The target is the copper chaperone CopZ from Thermoflavifilum, and the sequence used here may be just one domain of the protein. Its binding site has two parts: a long, leucine-rich helix near the N-terminus, and a patch of loops and helix where tyrosines sit among charged side chains.

Target sequence: MNLYRKLFLLAGLTLLLISHAASAQRAVATVRIQTNIQKCEACKQILLNYLKREPGIISANVNTYNKIVTVRYYTERTNPLYIEYAIANAGFDADTVKANPDSYQLLPPCCKDTTSQQKPPANK

The starting design is an 81-residue minibinder with two helices: DKFAVEKISDAIKDFLTIKAVLRAQMKKIIDDHEKEGGDPKELRKLLRRIYRFFMRIALRQMLRRIRYPIEMALRYAKYMQ

Structure prediction before any mutation:
Amino acid sequence: MNLYRKLFLLAGLTLLLISHAASAQRAVATVRIQTNIQKCEACKQILLNYLKREPGIISANVNTYNKIVTVRYYTERTNPLYIEYAIANAGFDADTVKANPDSYQLLPPCCKDTTSQQKPPANK
Amino acid sequence: DKFAVEKISDAIKDFLTIKAVLRAQMKKIIDDHEKEGGDPKELRKLLRRIYRFFMRIALRQMLRRIRYPIEMALRYAKYMQ
């Protein structure tokens, strides 16, 4: 094998390694997250629009009857905990993560759980 | 954040792998050239230039790969106080 062919193979191998390191994230997973979302179409759309903008999410489905949000996502770009934070940031409880209170306060009245809401001096 | 640490570690590992493979293959090329009776001096100069070129590309790629998990970790850090 002559020197030219060895140099060509070196450059090709190096480019291949660089390309593999930059490869697209394709592993997909699904997570089911329990929320406190109310049976209100406005709530559902608010959450879906928020999740549509979050990095790494492919799709989301909100079931307002059992309050489960099912999220398909790229495992290289996000994880279930970050998705729970995104739901909390939209104003809804997500499993053990409590809703961001600022975002919760901005929700329409039909989205707020008045039956389980404590009437505390601290407003939450 | 275990997620961010894992992704940063993967980026660094890939960079170090590129470095190690490139250095090993360059040594083999020089050794084979010397066995064939060639003068390695000019070949070392050429390979050093090639090494620097690819390592700049690999470093830039590694830095880009590290940025995303850091930004994601910062995005959600305040909600886990």

All structures and binding effects described here come from computation, and none has been measured.

At the start, binder residues including Ile18, Val21, Leu22, Ile29 and Phe54 lie along the target's leucine-rich helix. The binder's Phe3, Tyr68, Met72 and Tyr76 meet the second patch, around target Pro55, Arg77 and Tyr82. Each step makes its substitutions in the running best, which at first is this design.

Step 1 pairs Lys7→Pro with Arg65→Asn, and predicted affinity turns out far lower. Lys7, in the binder's first helix, forms a salt bridge with target Glu76, while Arg65, in the second, only grazes target Ala21. The variant cannot be placed reliably on the target. Proline lacks the backbone NH that a helix needs for hydrogen bonding, so a disrupted first helix is a plausible cause, though the two substitutions cannot be separated.

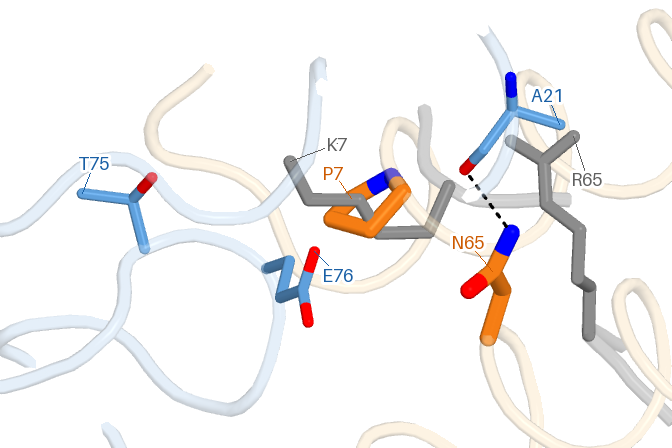
Arg65→Asn and Lys7→Pro, with old side chains in gray, new ones in orange, and target Ala21, Thr75 and Glu76 in blue. Dashes in these pictures mark polar contacts in a single prediction; a bond that most other predictions lack is treated as absent in the text.

In step 2, the Ile8→Val and Val21→Thr variant is predicted to bind about as strongly as the running best. Both positions are in the first helix. Position 8 makes no lasting contact with either side chain, and threonine, similar in shape to valine, keeps position 21 against target Leu13 and Leu17. Neither substitution is kept.

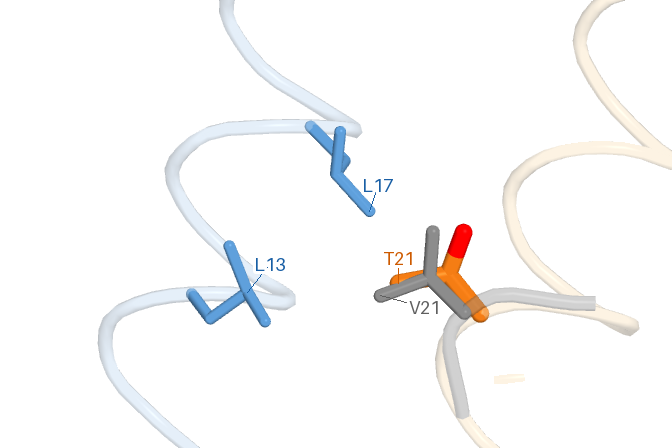
Val21→Thr beside target Leu13 and Leu17.

Step 3 tries Ile18→Tyr, giving a modelled binder about as good as the running best. The first-helix isoleucine rests against target Leu17 and Ile18, whereas the tyrosine only brushes target Leu16 and His20. The binder shifts: its Asp14 and Val21 lose their packing, while new contacts form, including a hydrogen bond from its Lys78 to target Asn89. Gains and losses may cancel, and isoleucine stays.

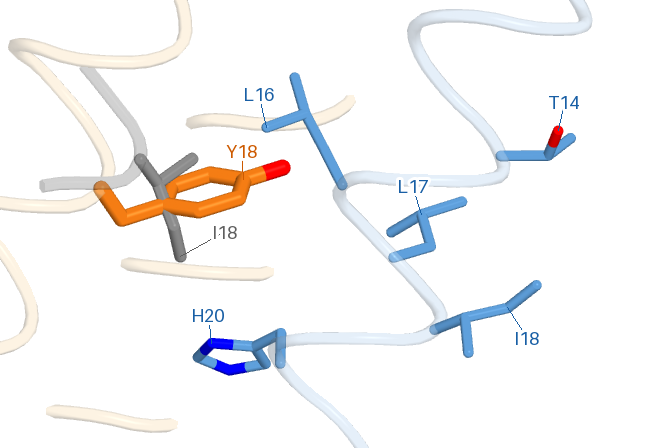
Ile18→Tyr with target Thr14, Leu16, Leu17, Ile18 and His20.

Following Phe3→Ala and Phe54→Leu in step 4, computed affinity drops sharply. Phe3, early in the first helix, nestles against target Arg77, Thr78, Asn79 and Tyr82. Phe54, in the second helix, covers target Ala11, Thr14 and Leu15. With both rings gone, no dependable bound arrangement emerges. Lost packing at either position could be responsible, and both phenylalanines are retained.

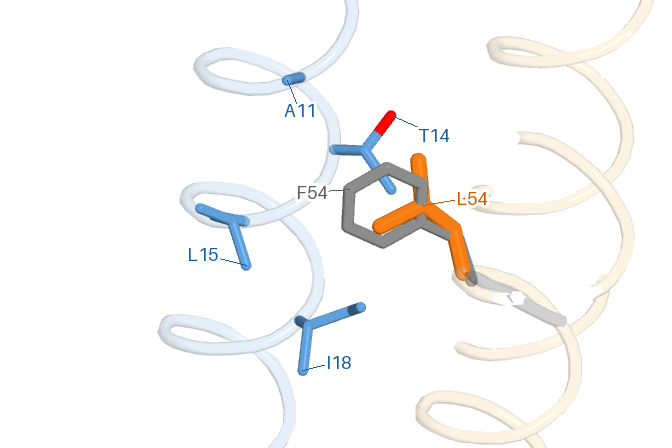
Phe54→Leu, with the variant laid onto the earlier design's pose, near target Ala11, Thr14, Leu15 and Ile18.

The Lys7→His variant of step 5 is expected to bind about as tightly as the running best. The salt bridge to target Glu76 gives way to a hydrogen bond with that residue's backbone, and the binder's Phe3 now reaches it too. The substitution is not kept, but it suggests that losing the salt bridge is not enough to explain step 1.

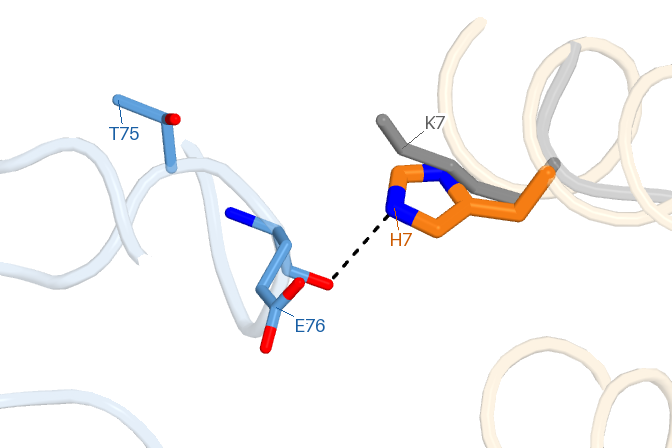
Lys7→His next to target Thr75 and Glu76.

Step 6 combines Ile18→Tyr with Leu46→Phe, and the prediction is a binder on a par with the running best. This time the tyrosine leans on target Leu13 in place of target Leu17 and Ile18. In the binder's second helix, Leu46 scarcely reaches target Leu7, and phenylalanine finds no regular partner. The extra bulk brings no evident benefit, and both substitutions are dropped.

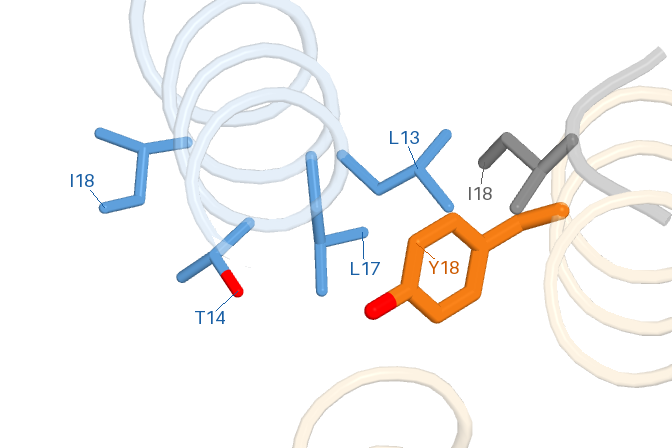
Ile18→Tyr among target Leu13, Thr14, Leu17 and Ile18.

After Gln61→Val and Met72→Val in step 7, predicted affinity turns out higher. Both lie in the second helix. Gln61 hydrogen-bonds to the backbone of target Ile18 and touches target Ala21; valine gives up that bond and sits against target Ala21 and Ala22. A compact nonpolar side chain plausibly suits this alanine surface. Position 72 contacts target Pro55 and Tyr82 before and after. This step alone cannot divide the credit, and both valines enter the running best.

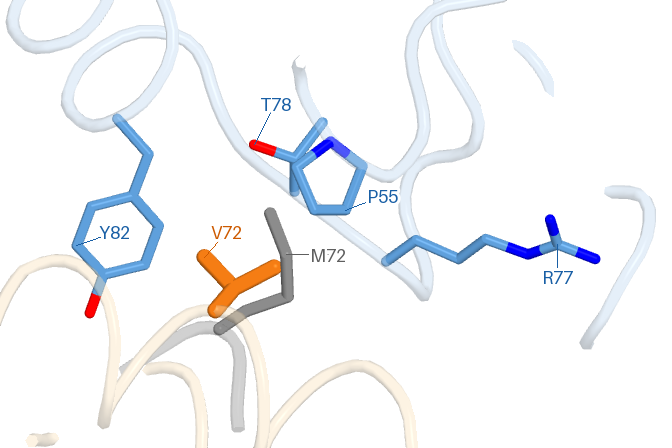
Met72→Val with target Pro55, Arg77, Thr78 and Tyr82.

In step 8, the Arg64→Thr and Arg75→Lys variant is computed to bind more strongly than the running best. Along the second helix, Arg64 only skims target Gln25, while threonine settles against it. Arg75 at this stage lies on target Pro55, and lysine instead forms a salt bridge with target Glu54. Closer packing, better charge pairing or both may account for the gain. Both substitutions are carried forward.

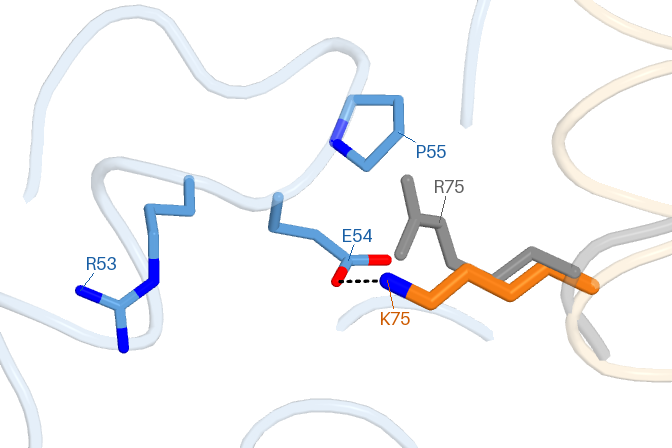
Arg75→Lys beside target Arg53, Glu54 and Pro55.

Step 9 makes Phe3→Leu alone, giving a far worse predicted binder than the running best. Where phenylalanine fits against target Arg77, Thr78, Asn79 and Tyr82, leucine holds no consistent contact. A salt bridge between binder Arg65 and target Glu76 also disappears. Being hydrophobic is apparently not enough here, and the flat ring probably matters. Phe3 stays.

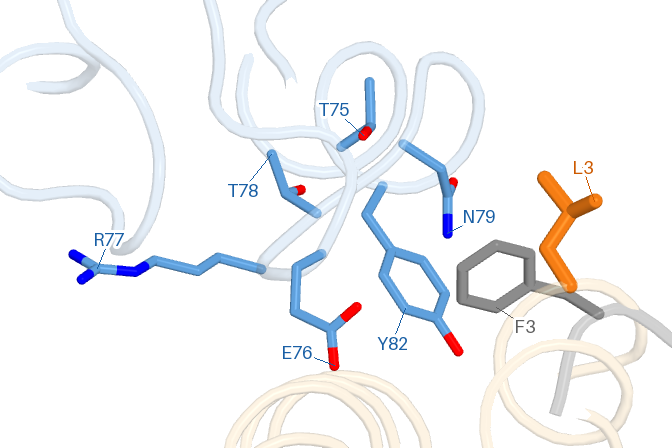
Phe3→Leu with the target loop from Thr75 to Asn79 and target Tyr82.

With Leu22→Tyr and Met26→Trp in step 10, modelled affinity is essentially unchanged. On the first helix, tyrosine keeps leucine's contact with target Leu10 and adds target Thr14. Met26 has only a glancing contact with target Leu10, and tryptophan makes no stable one. These larger rings seem to add little, and neither is adopted.

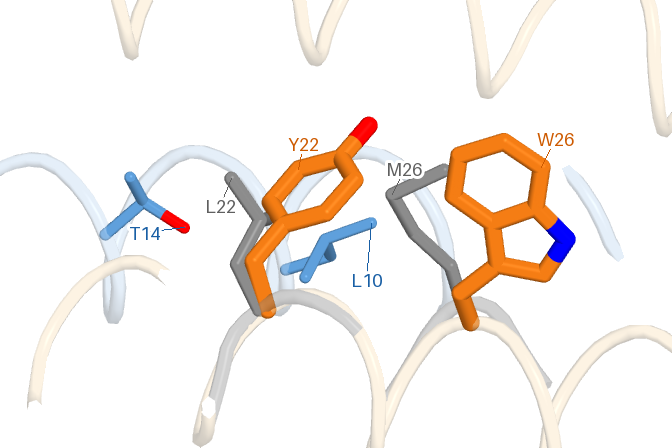
Leu22→Tyr and Met26→Trp near target Leu10 and Thr14.

Step 11 brings Phe3→Trp and Tyr76→Arg, a variant predicted to bind less strongly than the running best. Tryptophan keeps target Thr78 and Asn79 and picks up Glu76, but leaves target Arg77 and Tyr82. On the second helix, Tyr76 hydrogen-bonds to target Glu54 and lies against target Tyr82, Tyr85 and Ala86; of these, arginine retains only Tyr85. The binder's Lys75 also loses its salt bridge. Either substitution could be the costly one, and both are discarded.

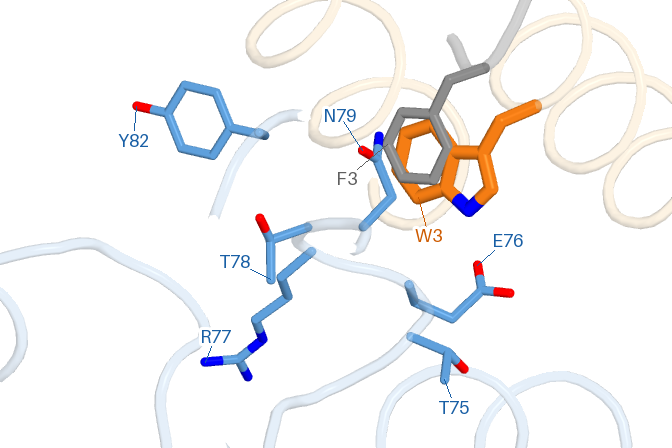
Phe3→Trp with target residues Thr75 to Asn79 and Tyr82.

The Asp14→Gln and Glu71→Lys variant of step 12 is a worse binder than the running best in the prediction. Position 14, in the first helix, touches target Ala21 either way. Position 71, in the second, goes from a faint contact with target Pro55 to a firmer one. Binder Arg65 loses a hydrogen bond to the backbone of target Ala21, but the contacts do not clearly explain the decline. The running best stands.

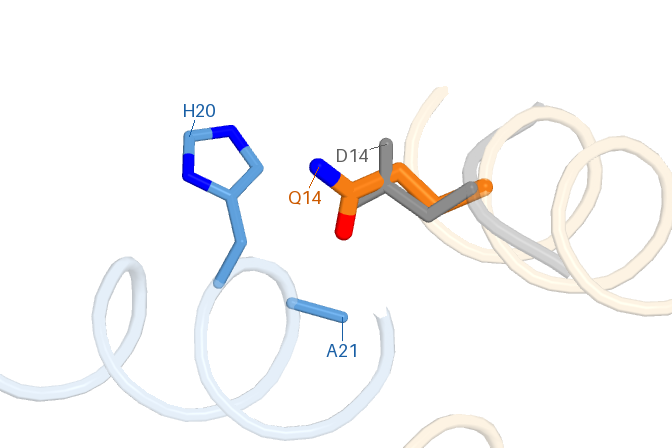
Asp14→Gln beside target His20 and Ala21.

Following Phe54→Ser in step 13, computed affinity turns out about the same. The phenylalanine spans target Ala11, Thr14, Leu15 and Ile18, while serine hardly reaches target Thr14 and Ile18. Nearby packing rearranges, though that does not obviously explain why losing the ring costs so little. Serine is not kept. Together with step 9, this points to Phe3 as the likelier source of the loss in step 4.

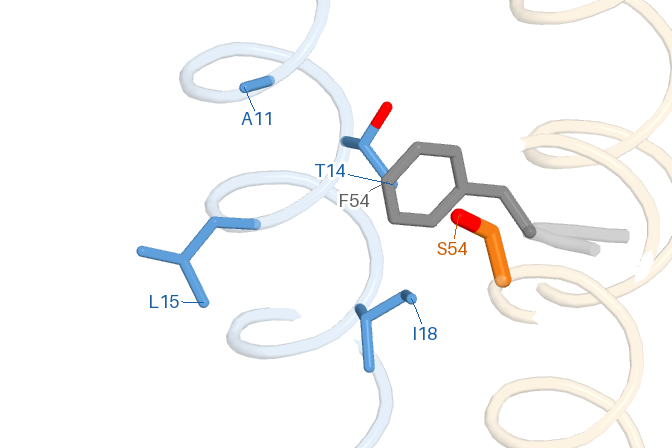
Phe54→Ser facing target Ala11, Thr14, Leu15 and Ile18.

Step 14 tests His33→Phe, and the variant is expected to bind about as strongly as the running best. Both side chains make only marginal contact with target Leu3, so this first-helix position is probably too peripheral for the swap to matter. Histidine remains.

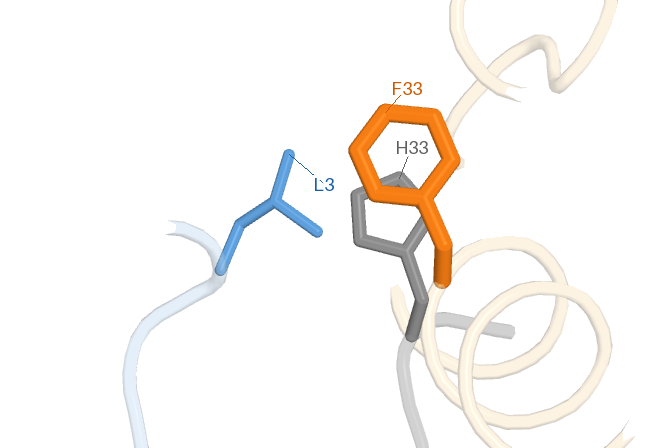
His33→Phe near target Leu3.

Step 15, Val72→Met, restores the starting residue and gives a better predicted binder than the running best. Both side chains touch target Pro55 and Tyr82, so the partners alone do not explain the gain; the longer, more flexible methionine may fill the space better. It is kept. The result also suggests that Gln61→Val drives the improvement in step 7, although the surrounding sequence has since changed.

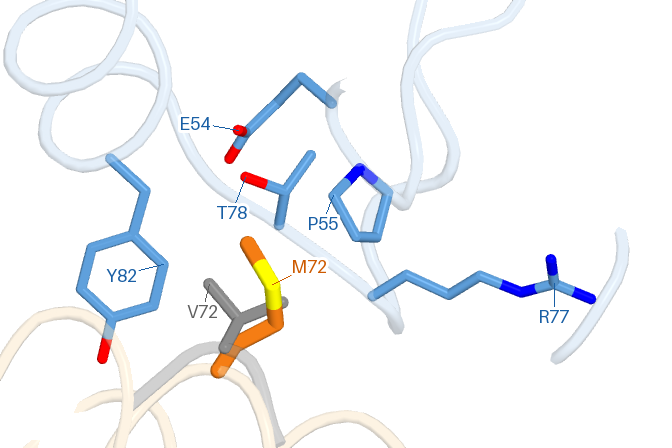
Val72→Met with target Glu54, Pro55, Arg77, Thr78 and Tyr82.

After Ile29→Met and Met80→Val in step 16, predicted affinity is roughly unchanged. On the first helix, methionine adds target Leu7 to isoleucine's contacts with target Lys6 and Leu10. At the end of the second, valine loses Met80's hold on target Tyr82 and Tyr85. The effects may offset each other or may both be small, and neither substitution is kept.

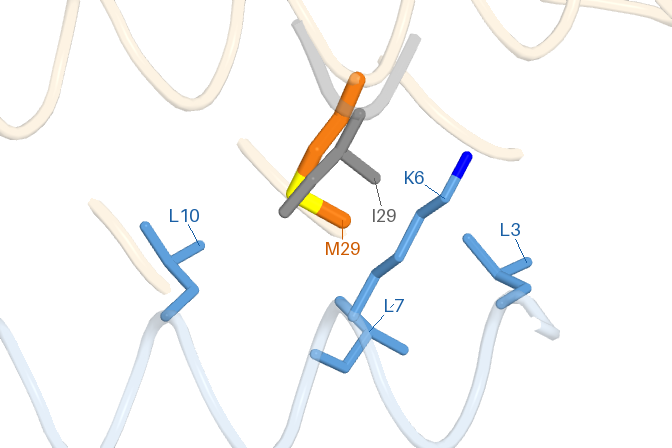
Ile29→Met alongside target Leu3, Lys6, Leu7 and Leu10.

The best design overall comes from step 15 and differs from the start by Gln61→Val, Arg64→Thr and Arg75→Lys. It is predicted to bind far better than the starting design, and its interface is modelled with confidence.

Final sequence: DKFAVEKISDAIKDFLTIKAVLRAQMKKIIDDHEKEGGDPKELRKLLRRIYRFFMRIALRVMLTRIRYPIEMALKYAKYMQ

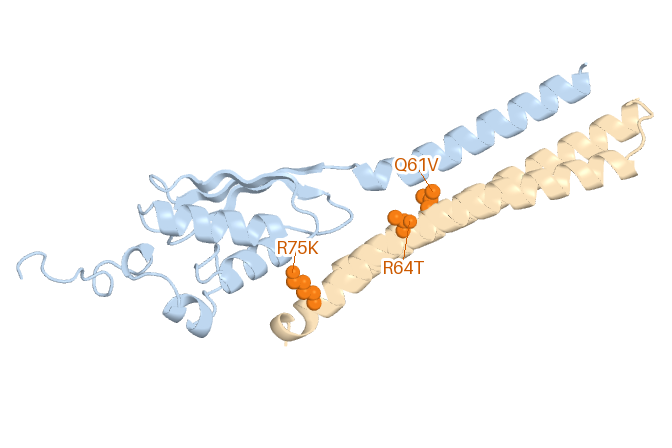
The whole final complex, with the target in pale blue, the binder in pale orange, and side chains that differ from the start as orange spheres.

For this target, the predictions favor a close fit to the patch around its Pro55, Arg77 and Tyr82. The clearest preferences in the binder are phenylalanine over leucine at position 3 and methionine over valine at 72. Evidence from paired substitutions also supports tyrosine at 76 and lysine at 75, both engaging target Glu54, a small nonpolar valine at 61 against the target's alanines, and threonine at 64.

Along the rest of the target's leucine-rich helix, the predictions are more forgiving. Binder positions 18, 21, 22, 29 and 54 supply hydrophobic packing, yet bigger aromatic rings there bring no clear gain, and even serine is tolerated at 54. The changes to avoid are removing the ring at position 3 and, on less direct evidence, putting proline in the first helix, replacing Tyr76 with arginine, or combining Asp14→Gln with Glu71→Lys.